# Nanobody variants against an AsnC family transcriptional regulator

A helical leucine, followed by a short loop and a β-strand, marked the nanobody's site on the target, an AsnC family transcriptional regulator from Hyphomicrobiales. All structures and effects on binding were computed rather than measured, with each verdict reflecting a prediction model's assessment of the interface.

Target sequence, possibly a single domain of the protein: MPKAKLDAIDQRIIGELQADARLSNVELADRVGLSPSPCLRRVKRLEQEGIIQGYRAVLNRDGVGLGFSAFLAIKIEGHANEHAVAFEDTVCAMPEVLACHLVSGDSDYLLEVVTADLEHYRQFLVERLLNLPIVREVKSNIAIQTRKAAAALPLTHAP

Starting nanobody: QVQLVESGGALVQPGGSLRLSCAASGFTAPTLLMSWYRQAPGKEREWVAAIYVANGRISYEDSVKGRFTISRDDARNTVYLQMNSLKPEDTAVYYCARWTEPDFIYRSYWGQGTQVTVSS

Predicted complex (target, then binder):
């Protein structure tokens, strides 16, 4: 089922909000060429339709003591539906896991994990992840330096 | 060729004791973790006990604490599971597993399992 098409004003609204979600409705309306009431109605519709899924602060990971990031390519045993779902539920409940993707290629999942440092990362591995019986292989790529993160979605690619 | 071979599984009465062995050969990468798992009929495989090699830390699943002891003999490249006060719910195929850690690539290797049956 194709999703509802965003019009040009909708795209401008979410573009402005992706850059600065703390804009007042008056400021946002001015930037997109609307008066405040129709701007507010569009924003509420976008939220209600699930196009805007929420708002959250973007944190400096080093500033909050979570300066160690790693990307884990995981192979699991078998492909049984209920065993894979249980693995996904378990991993997605771990606060150290920021993202979990079912991926193509040689691995089954790609996780993004944050911890305070290398020692906490190894403890997470041996006590939380590697004990899961379905896990067969984990390739860890340590993020040496993050050059770009939390990027805005490029709305101009929607045909 | 990497190989793990479990032995020592048997039929025992409730309250009895059993010692499982897992002999390893062919490993060239450093070992991170040595573990025992078990799988009862019709159930999912579950973790039982582990040794973290770097600091010797040992951990057990709650239902076996105080009854099971994991240990190792590095000269024989063998890991043991001493099982005391055995109960019928301990009936399972027991597997040893070993994790290696070359250059942040973590791989598990598994034996074929040894059957433990606890019944009168």
């Amino acid at each position: 089922m194709p999703k509802a098409k965003l019009d040009a004003i909708d795209q401008r609204i979410i573009g402005e909000l992706q850059a600065d979600a703390r804009l007042s409705n008056v400021e946002l309306a001015d930037r997109v060429g609307l008066s405040p009431s129709p701007c507010l109605r569009r924003v509420k519709r976008l939220e209600q339709e699930g196009i805007i899924q929420g708002y959250r602060a973007v944190l400096n990971r080093d500033g909050v003591g979570l300066g160690f990031s790693a990307f884990l390519a995981i192979k699991i045993e078998g492909h049984a539906n209920e065993h894979a779902v249980a693995f996904e539920d378990t991993v997605c409940a771990m606060p150290e896991v920021l993202a979990c993707h079912l991926v193509s290629g040689d691995s089954d999942y790609l996780l993004e994990v944050v911890t305070a440092d290398l020692e906490h990362y190894r403890q997470f591995l041996v006590e939380r992840l590697l004990n899961l019986p379905i896990v067969r292989e984990v390739k860890s790529n340590i993020a040496i330096q993050t050059r770009k993160a939390a990027a805005a979605l490029p709305l101009t690619h929607a045909p | 060729q990497v190989q793990l071979v479990e032995s020592g599984g048997a039929l025992v009465q409730p309250g009895g004791s059993l010692r499982l062995s897992c002999a390893a050969s062919g490993f060239t990468a450093p070992t991170l973790l040595m573990s025992w798992y078990r799988q009862a009929p019709g159930k999912e495989r579950e973790w039982v006990a582990a040794i973290y090699v770097a600091n010797g830390r040992i951990s057990y699943e709650d239902s076996v604490k105080g009854r099971f002891t994991i240990s190792r003999d590095d000269a024989r490249n063998t890991v043991y599971l001493q099982m005391n006060s055995l109960k019928p719910e301990d009936t399972a195929v027991y597997y040893c597993a070993r994790w290696t850690e070359p250059d942040f690539i973590y791989r598990s290797y598994w034996g074929q399992g040894t059957q433990v049956t606890v019944s009168s």

Residues were numbered sequentially along each chain, not by an antibody scheme. In the starting model, binder residues 104 to 108 of CDR3 ran alongside the target strand from Arg136 to Ser140, while binder Trp99 lay against that leucine, target Leu130. CDR1 and CDR2 met the target helix at Val126 and Glu127, and framework residues covered the target loop at Asn131 and Pro133. Each trial edited the parent, meaning the best binder so far, and was compared with it.

## 1. Leu33Asp and Arg107Glu

With Leu33Asp in CDR1 and Arg107Glu in CDR3, the design ranked far worse. In the parent, binder Leu33 had grazed target Val126, Leu130 and Asn131, and binder Arg107 had formed a salt bridge with target Glu137. The variant could not be placed reliably. A carboxylate beside a hydrophobic patch and another facing a glutamate were both plausible penalties, but their effects were not separated.

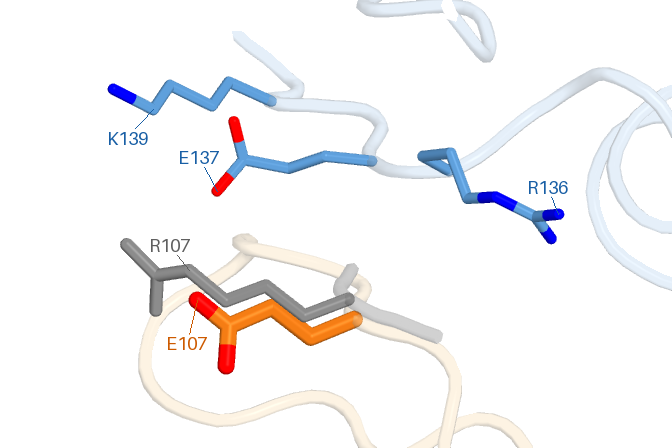
Arg107Glu is shown with the old side chain in gray, the new one in orange, and target Arg136, Glu137 and Lys139 in blue. Each close-up shows one of several predicted models, with close polar atoms joined by dashes; the text goes by what most predictions agree on, which may be fewer bonds.

## 2. Tyr52Val and Trp99Tyr

Tyr52Val in CDR2 and Trp99Tyr in CDR3 together sent computed binding sharply down. Binder Tyr52 had rested on target Val126, and binder Trp99 on target Leu130, Val135 and Arg136. No dependable pose emerged for the variant. Both edits shrank an aromatic side chain and probably removed packing surface, although neither could be blamed individually.

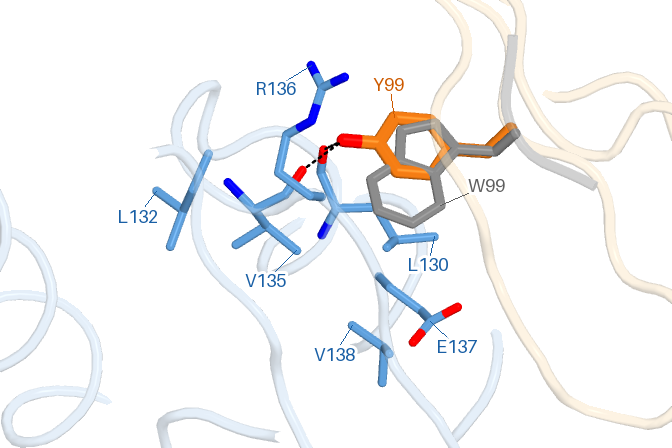
Trp99Tyr is shown among target Leu130, Leu132, Val135, Arg136, Glu137 and Val138.

## 3. Glu101Asp

Glu101Asp in CDR3 ranked better and was carried forward into the new parent. Binder residue 101 formed a salt bridge with target Arg122 both before and after the edit. Aspartate, one methylene shorter, may have held that pairing with less flexibility to give up. The contacts did not clearly explain the gain, however, and binder Trp47 even lost its hydrogen bond to target Asn131.

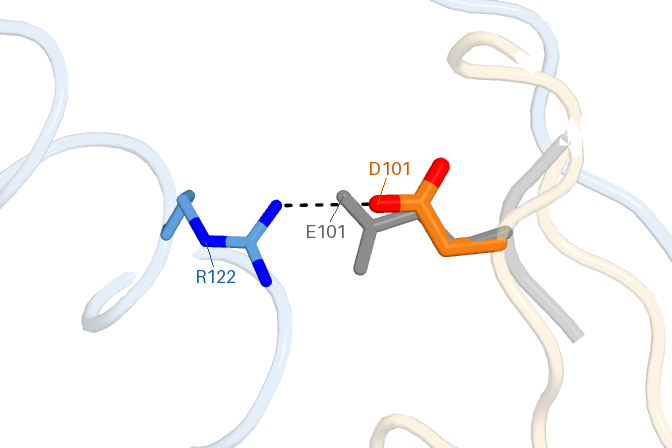
Glu101Asp is shown beside target Arg122.

## 4. Phe104Gly

Phe104Gly in CDR3 left predicted affinity about the same, and the parent was retained. Binder Phe104 had made a main-chain hydrogen bond with target Ser140 and leaned on target Ser140 and Ile142. Glycine only brushed the target strand from Val138 to Ser140. Losing these contacts at no evident cost suggested that the phenyl ring contributed little overall.

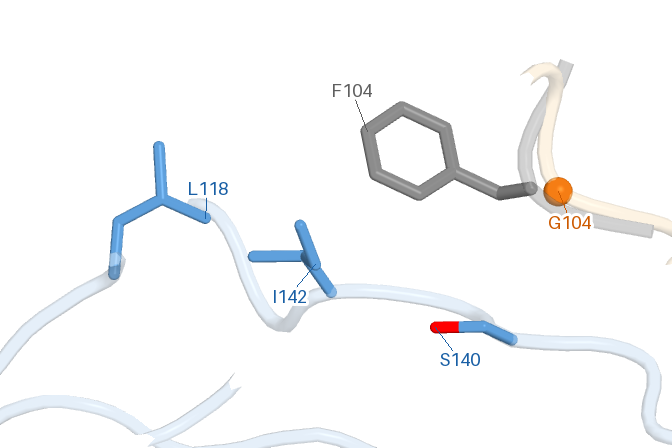
Phe104Gly is shown with target Leu118, Ser140 and Ile142.

## 5. Arg57Tyr

Arg57Tyr in CDR2 was expected to hurt binding and was not kept. Binder Arg57 had formed a salt bridge with Glu127 on the target helix, whereas tyrosine made only marginal contact there. A neutral ring cannot replace the attraction between a guanidinium group and a carboxylate, so the missing charge pair was the likely cause.

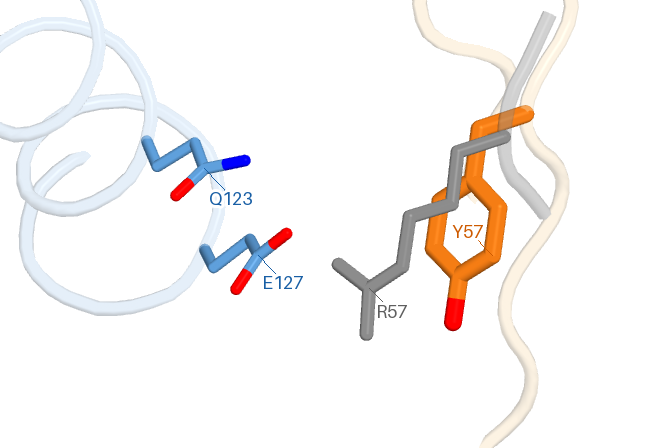
Arg57Tyr is shown near target Gln123 and Glu127.

## 6. Trp99Arg and Phe104Gly

Combining Trp99Arg with Phe104Gly produced a large predicted loss. In the parent, binder Trp99 had donated a hydrogen bond to the backbone of target Leu130 and nestled against target Leu130, Val135 and Arg136. The variant had no trustworthy placement. Because Phe104Gly alone had been neutral in the same parent, suspicion fell on Trp99Arg, which exchanged a broad ring for a flexible cation near hydrophobic residues and target Arg136.

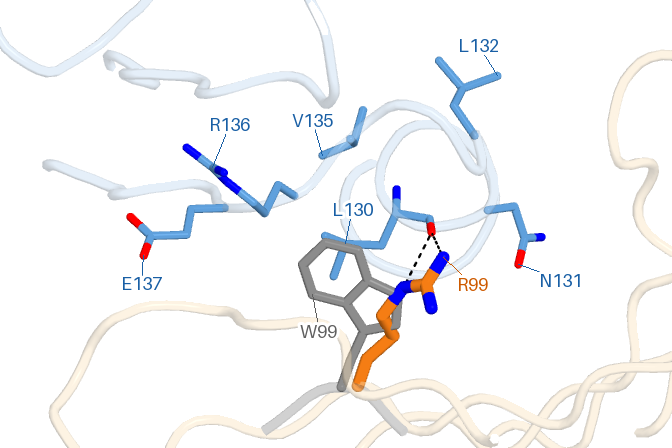
Trp99Arg is shown with target Leu130, Asn131, Leu132, Val135, Arg136 and Glu137.

## 7. Leu32Ile and Phe104Gly

When Leu32Ile in CDR1 accompanied Phe104Gly, computed binding went up, and both edits entered the parent. Binder Leu32 had sat against target Val126, while isoleucine only skimmed target Val126 and Leu130. Binder Gly104 lacked the ring's packing but this time preserved the main-chain hydrogen bond with target Ser140. Since the glycine alone had made no difference, the gain probably came from Leu32Ile or from the combination. The contacts, which became lighter at both positions, did not account for it.

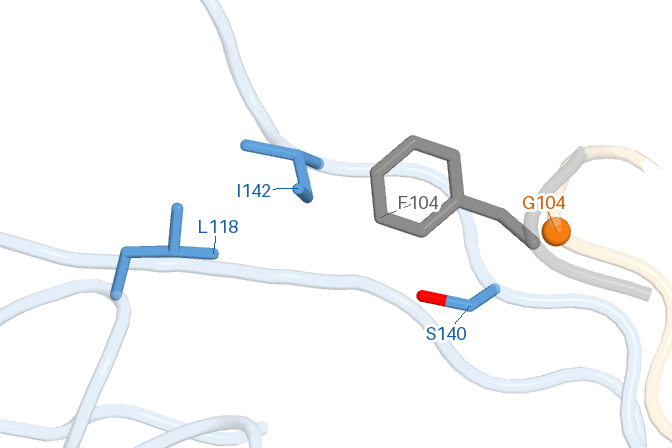
Phe104Gly is shown alongside target Leu118, Ser140 and Ile142.

## 8. Leu33Val and Tyr106Gln

The variant carrying Leu33Val and Tyr106Gln ranked about level with the parent, which stayed in place. Binder Leu33 had contacted target Leu130, but valine merely approached target Val126. In CDR3, binder Tyr106 had spanned target Leu125, Leu130, Val138 and Ser140. Glutamine kept the contact with Leu130 and the main-chain hydrogen bond with Val138, while binder Gly104 lost its bond to target Ser140. The surviving backbone pairing at binder position 106 may have mattered more than the ring.

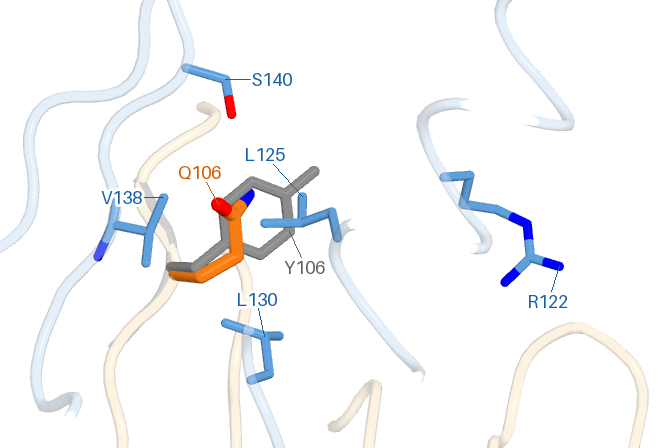
Tyr106Gln is shown among target Arg122, Leu125, Leu130, Val138 and Ser140.

## 9. Gly104Val and Ile105Trp

The adjacent CDR3 edits Gly104Val and Ile105Trp lowered predicted affinity. Binder Val104 lost the main-chain hydrogen bond that glycine had made with target Ser140. Binder Ile105 had lain across target Glu137 and Lys139, whereas tryptophan reached only Lys139. The added bulk may have disturbed this end of the strand pairing, although either edit could have been responsible.

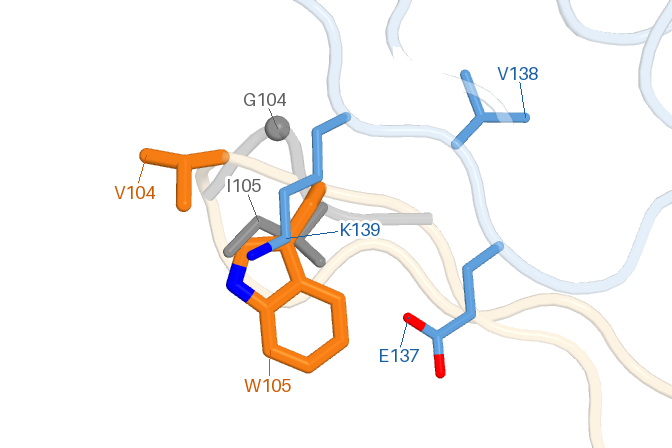
Gly104Val and Ile105Trp are shown with target Glu137, Val138 and Lys139.

## 10. Thr31Ile

Thr31Ile in CDR1 made no appreciable difference to computed binding and was not adopted. Neither threonine nor isoleucine maintained contact with the target. The more hydrophobic side chain presumably gained nothing because it had no target surface to bury itself against.

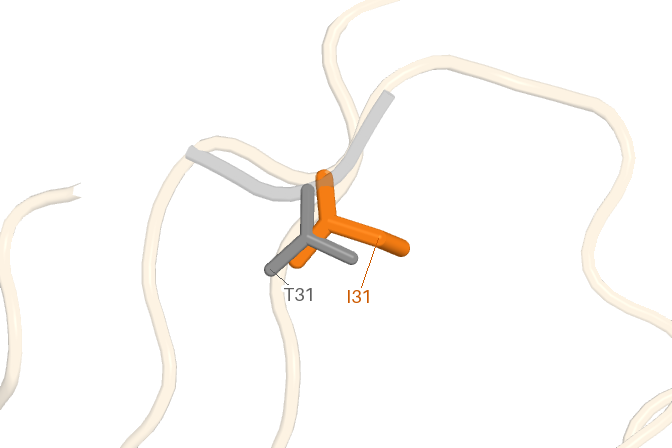
Thr31Ile is shown with no target residue close enough to be drawn.

## 11. Ile32Val and Trp99Ser

After Ile32Val and Trp99Ser, predicted affinity was far lower. Binder residue 32 stayed in faint contact with target Val126 and Leu130. Binder Trp99 had covered target Leu130, Val135, Arg136 and Glu137 and bonded to the Leu130 backbone, but serine scarcely reached Leu130. Binder Trp47 and Tyr106 also lost their packing against target Asn131 and Ser140, respectively. The contacts pointed toward the missing indole, though this trial did not isolate it.

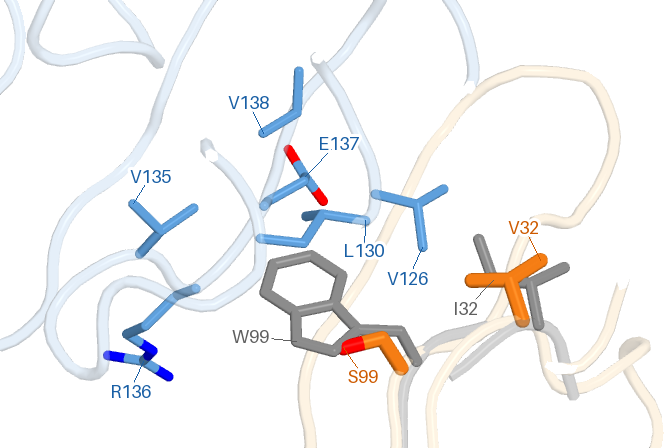
Trp99Ser and Ile32Val are shown with target Val126, Leu130 and Val135 through Val138.

## 12. Trp99Ser

Trp99Ser on its own ranked far worse than the parent. Without the indole that had bridged target Leu130 and the start of the target strand, the prediction settled on no reliable arrangement. This edit was therefore sufficient for a large predicted loss without Ile32Val. Serine was probably much too short to fill the space or to reach the backbone of target Leu130.

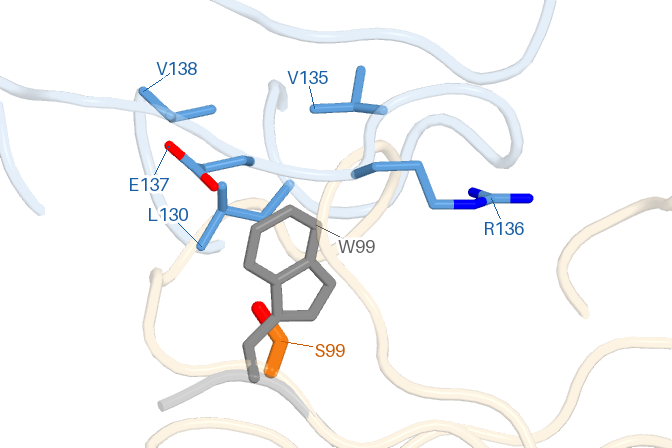
Trp99Ser, laid onto the earlier design's pose, is shown with target Leu130 and Val135 through Val138.

## 13. Ser108Asn

Ser108Asn, near the end of CDR3, brought a predicted loss. Binder Ser108 had paired with target Arg136 through the main chain, and its hydroxyl had also bonded to that residue's backbone. Asparagine retained the main-chain pairing and packing, but its side chain bonded to the backbone of target Val135 instead. The larger amide apparently suited this spot less well than a compact hydroxyl, despite finding a partner.

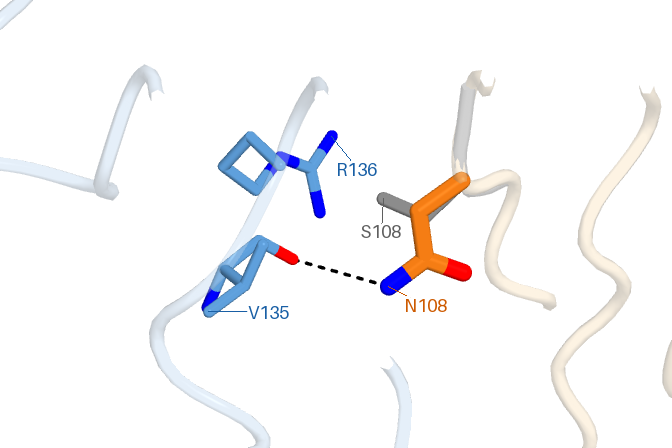
Ser108Asn is shown beside target Val135 and Arg136.

## 14. Ile105Thr

With Ile105Thr, computed binding was essentially unchanged, so the parent kept its isoleucine. Both side chains lay against target Glu137 and Lys139. Threonine shares the β-branched shape of isoleucine, which suits an extended strand, and that shape may have counted for more than hydrophobicity between these charged neighbors.

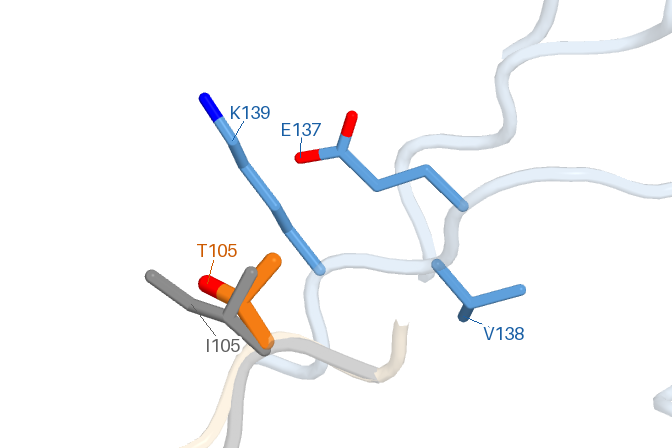
Ile105Thr is shown alongside target Glu137, Val138 and Lys139.

## 15. Trp99Val

Trp99Val was expected to hurt binding severely. Valine still met target Leu130, but it lacked tryptophan's hydrogen bond to that backbone and its reach to target Val135, Arg136 and Glu137. Target Asn131 also lost its packing with binder Trp47 and its hydrogen bond with binder Tyr52. Hydrophobicity alone thus seemed insufficient, and a need for the indole's breadth and NH donor fitted every replacement tried here.

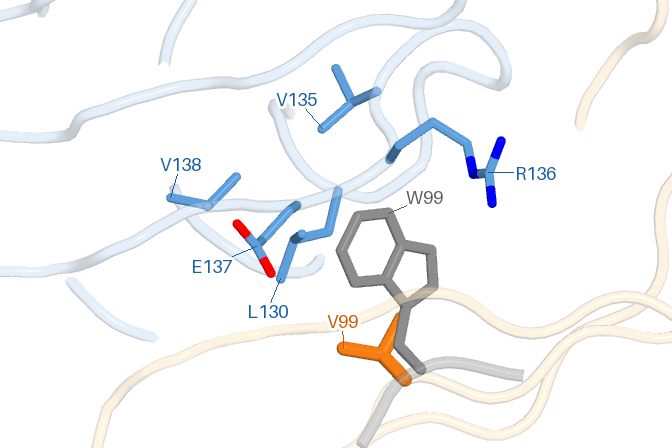
Trp99Val is shown among target Leu130, Val135, Arg136, Glu137 and Val138.

## 16. Ser108Tyr

Ser108Tyr drove computed binding steeply down. Binder Ser108 had sat close against target Arg136, hydrogen bonded to its backbone, and the tyrosine variant yielded no credible pose. A phenol ring probably could not fit without pushing the paired strands apart. Together with the milder loss for asparagine, this suggested a penalty that grew with side-chain size.

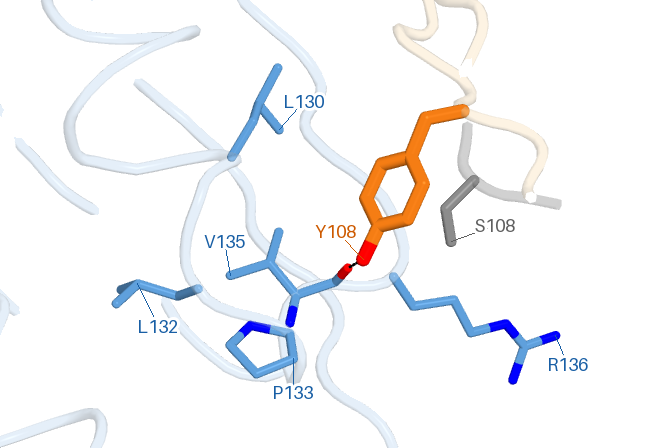
Ser108Tyr is shown with target Leu130, Leu132, Pro133, Val135 and Arg136.

## 17. Pro102Asp

Pro102Asp in CDR3 gave a predicted gain and became part of the parent. Neither residue touched the target consistently, so direct contacts offered no explanation. Removing proline's backbone constraint may have eased the loop's approach to the target strand, or the added negative charge may have helped at longer range.

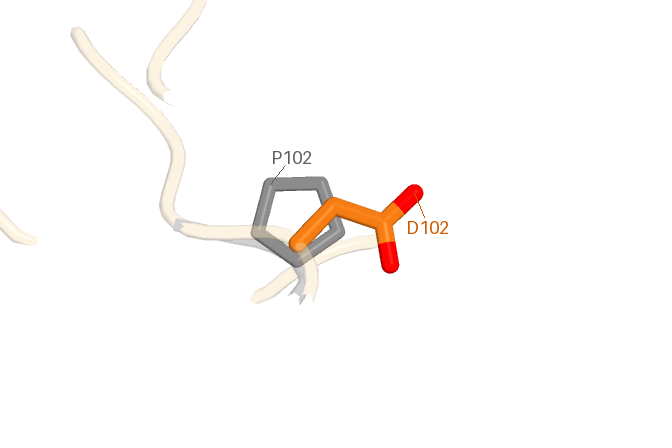
Pro102Asp is shown with no target residue near enough to be drawn.

## 18. Tyr52Asn

Tyr52Asn in CDR2 ranked about the same as the parent and was not carried forward. Binder Tyr52 had rested on target Val126 and Glu127 and hydrogen bonded to target Asn131. Asparagine stayed against Val126 and bonded to Glu127 instead. One polar contact appeared to compensate for the other, suggesting that an aromatic ring was not required here.

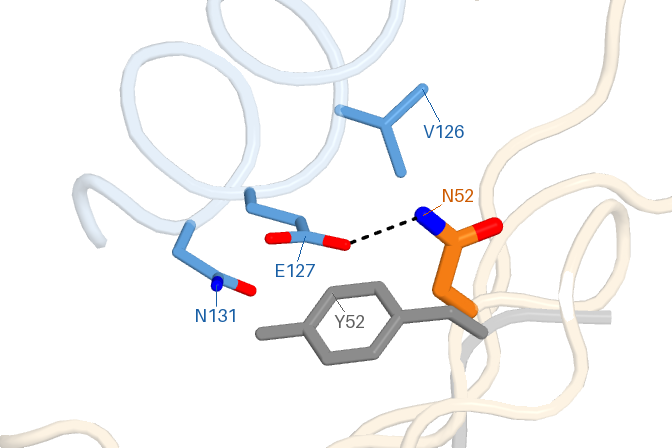
Tyr52Asn is shown near target Val126, Glu127 and Asn131.

## Final design

The best design came from trial 17 and ranked far better than the start. It carried Leu32Ile, Glu101Asp, Pro102Asp and Phe104Gly, and its interface was predicted with confidence.

Final nanobody: QVQLVESGGALVQPGGSLRLSCAASGFTAPTILMSWYRQAPGKEREWVAAIYVANGRISYEDSVKGRFTISRDDARNTVYLQMNSLKPEDTAVYYCARWTDDDGIYRSYWGQGTQVTVSS

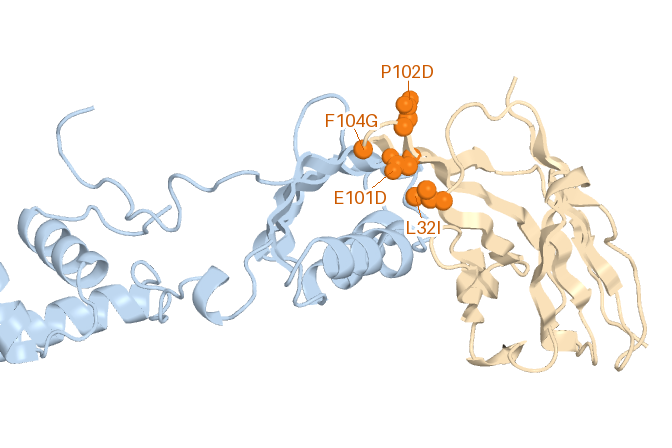
The whole final complex is shown with the target in pale blue, the binder in pale orange, and side chains that differ from the start as orange spheres.

## What the target wants from a binder

The predictions favored a CDR3 that paired with the target strand through the backbones of binder residues 104, 106 and 108. The clearest side-chain preferences were tryptophan at binder position 99, covering target Leu130 and bonding to its backbone, and a small serine at binder position 108, bonding to the backbone of target Arg136. Binder framework residues Tyr37, Trp47 and Trp110 added aromatic contacts around target Asn131, Pro133 and Arg136, but were never varied.

A positive charge was favored at binder position 57, opposite target Glu127, and probably at 107, opposite target Glu137, although the latter was edited only in a pair. Aspartate was preferred at binder positions 101 and 102, and isoleucine at 32 together with glycine at 104, for reasons the contacts left open. Even the salt bridge from binder Asp101 to target Arg122 was not among the final contacts. Binder positions 52, 105 and 106 tolerated smaller polar residues that kept some or all of their contacts.

The predictions argued against replacing binder Trp99, enlarging Ser108 or removing the charge of Arg57. On the weaker evidence of paired edits, they also discouraged acidic residues at binder positions 33 and 107 and added bulk at 104 and 105.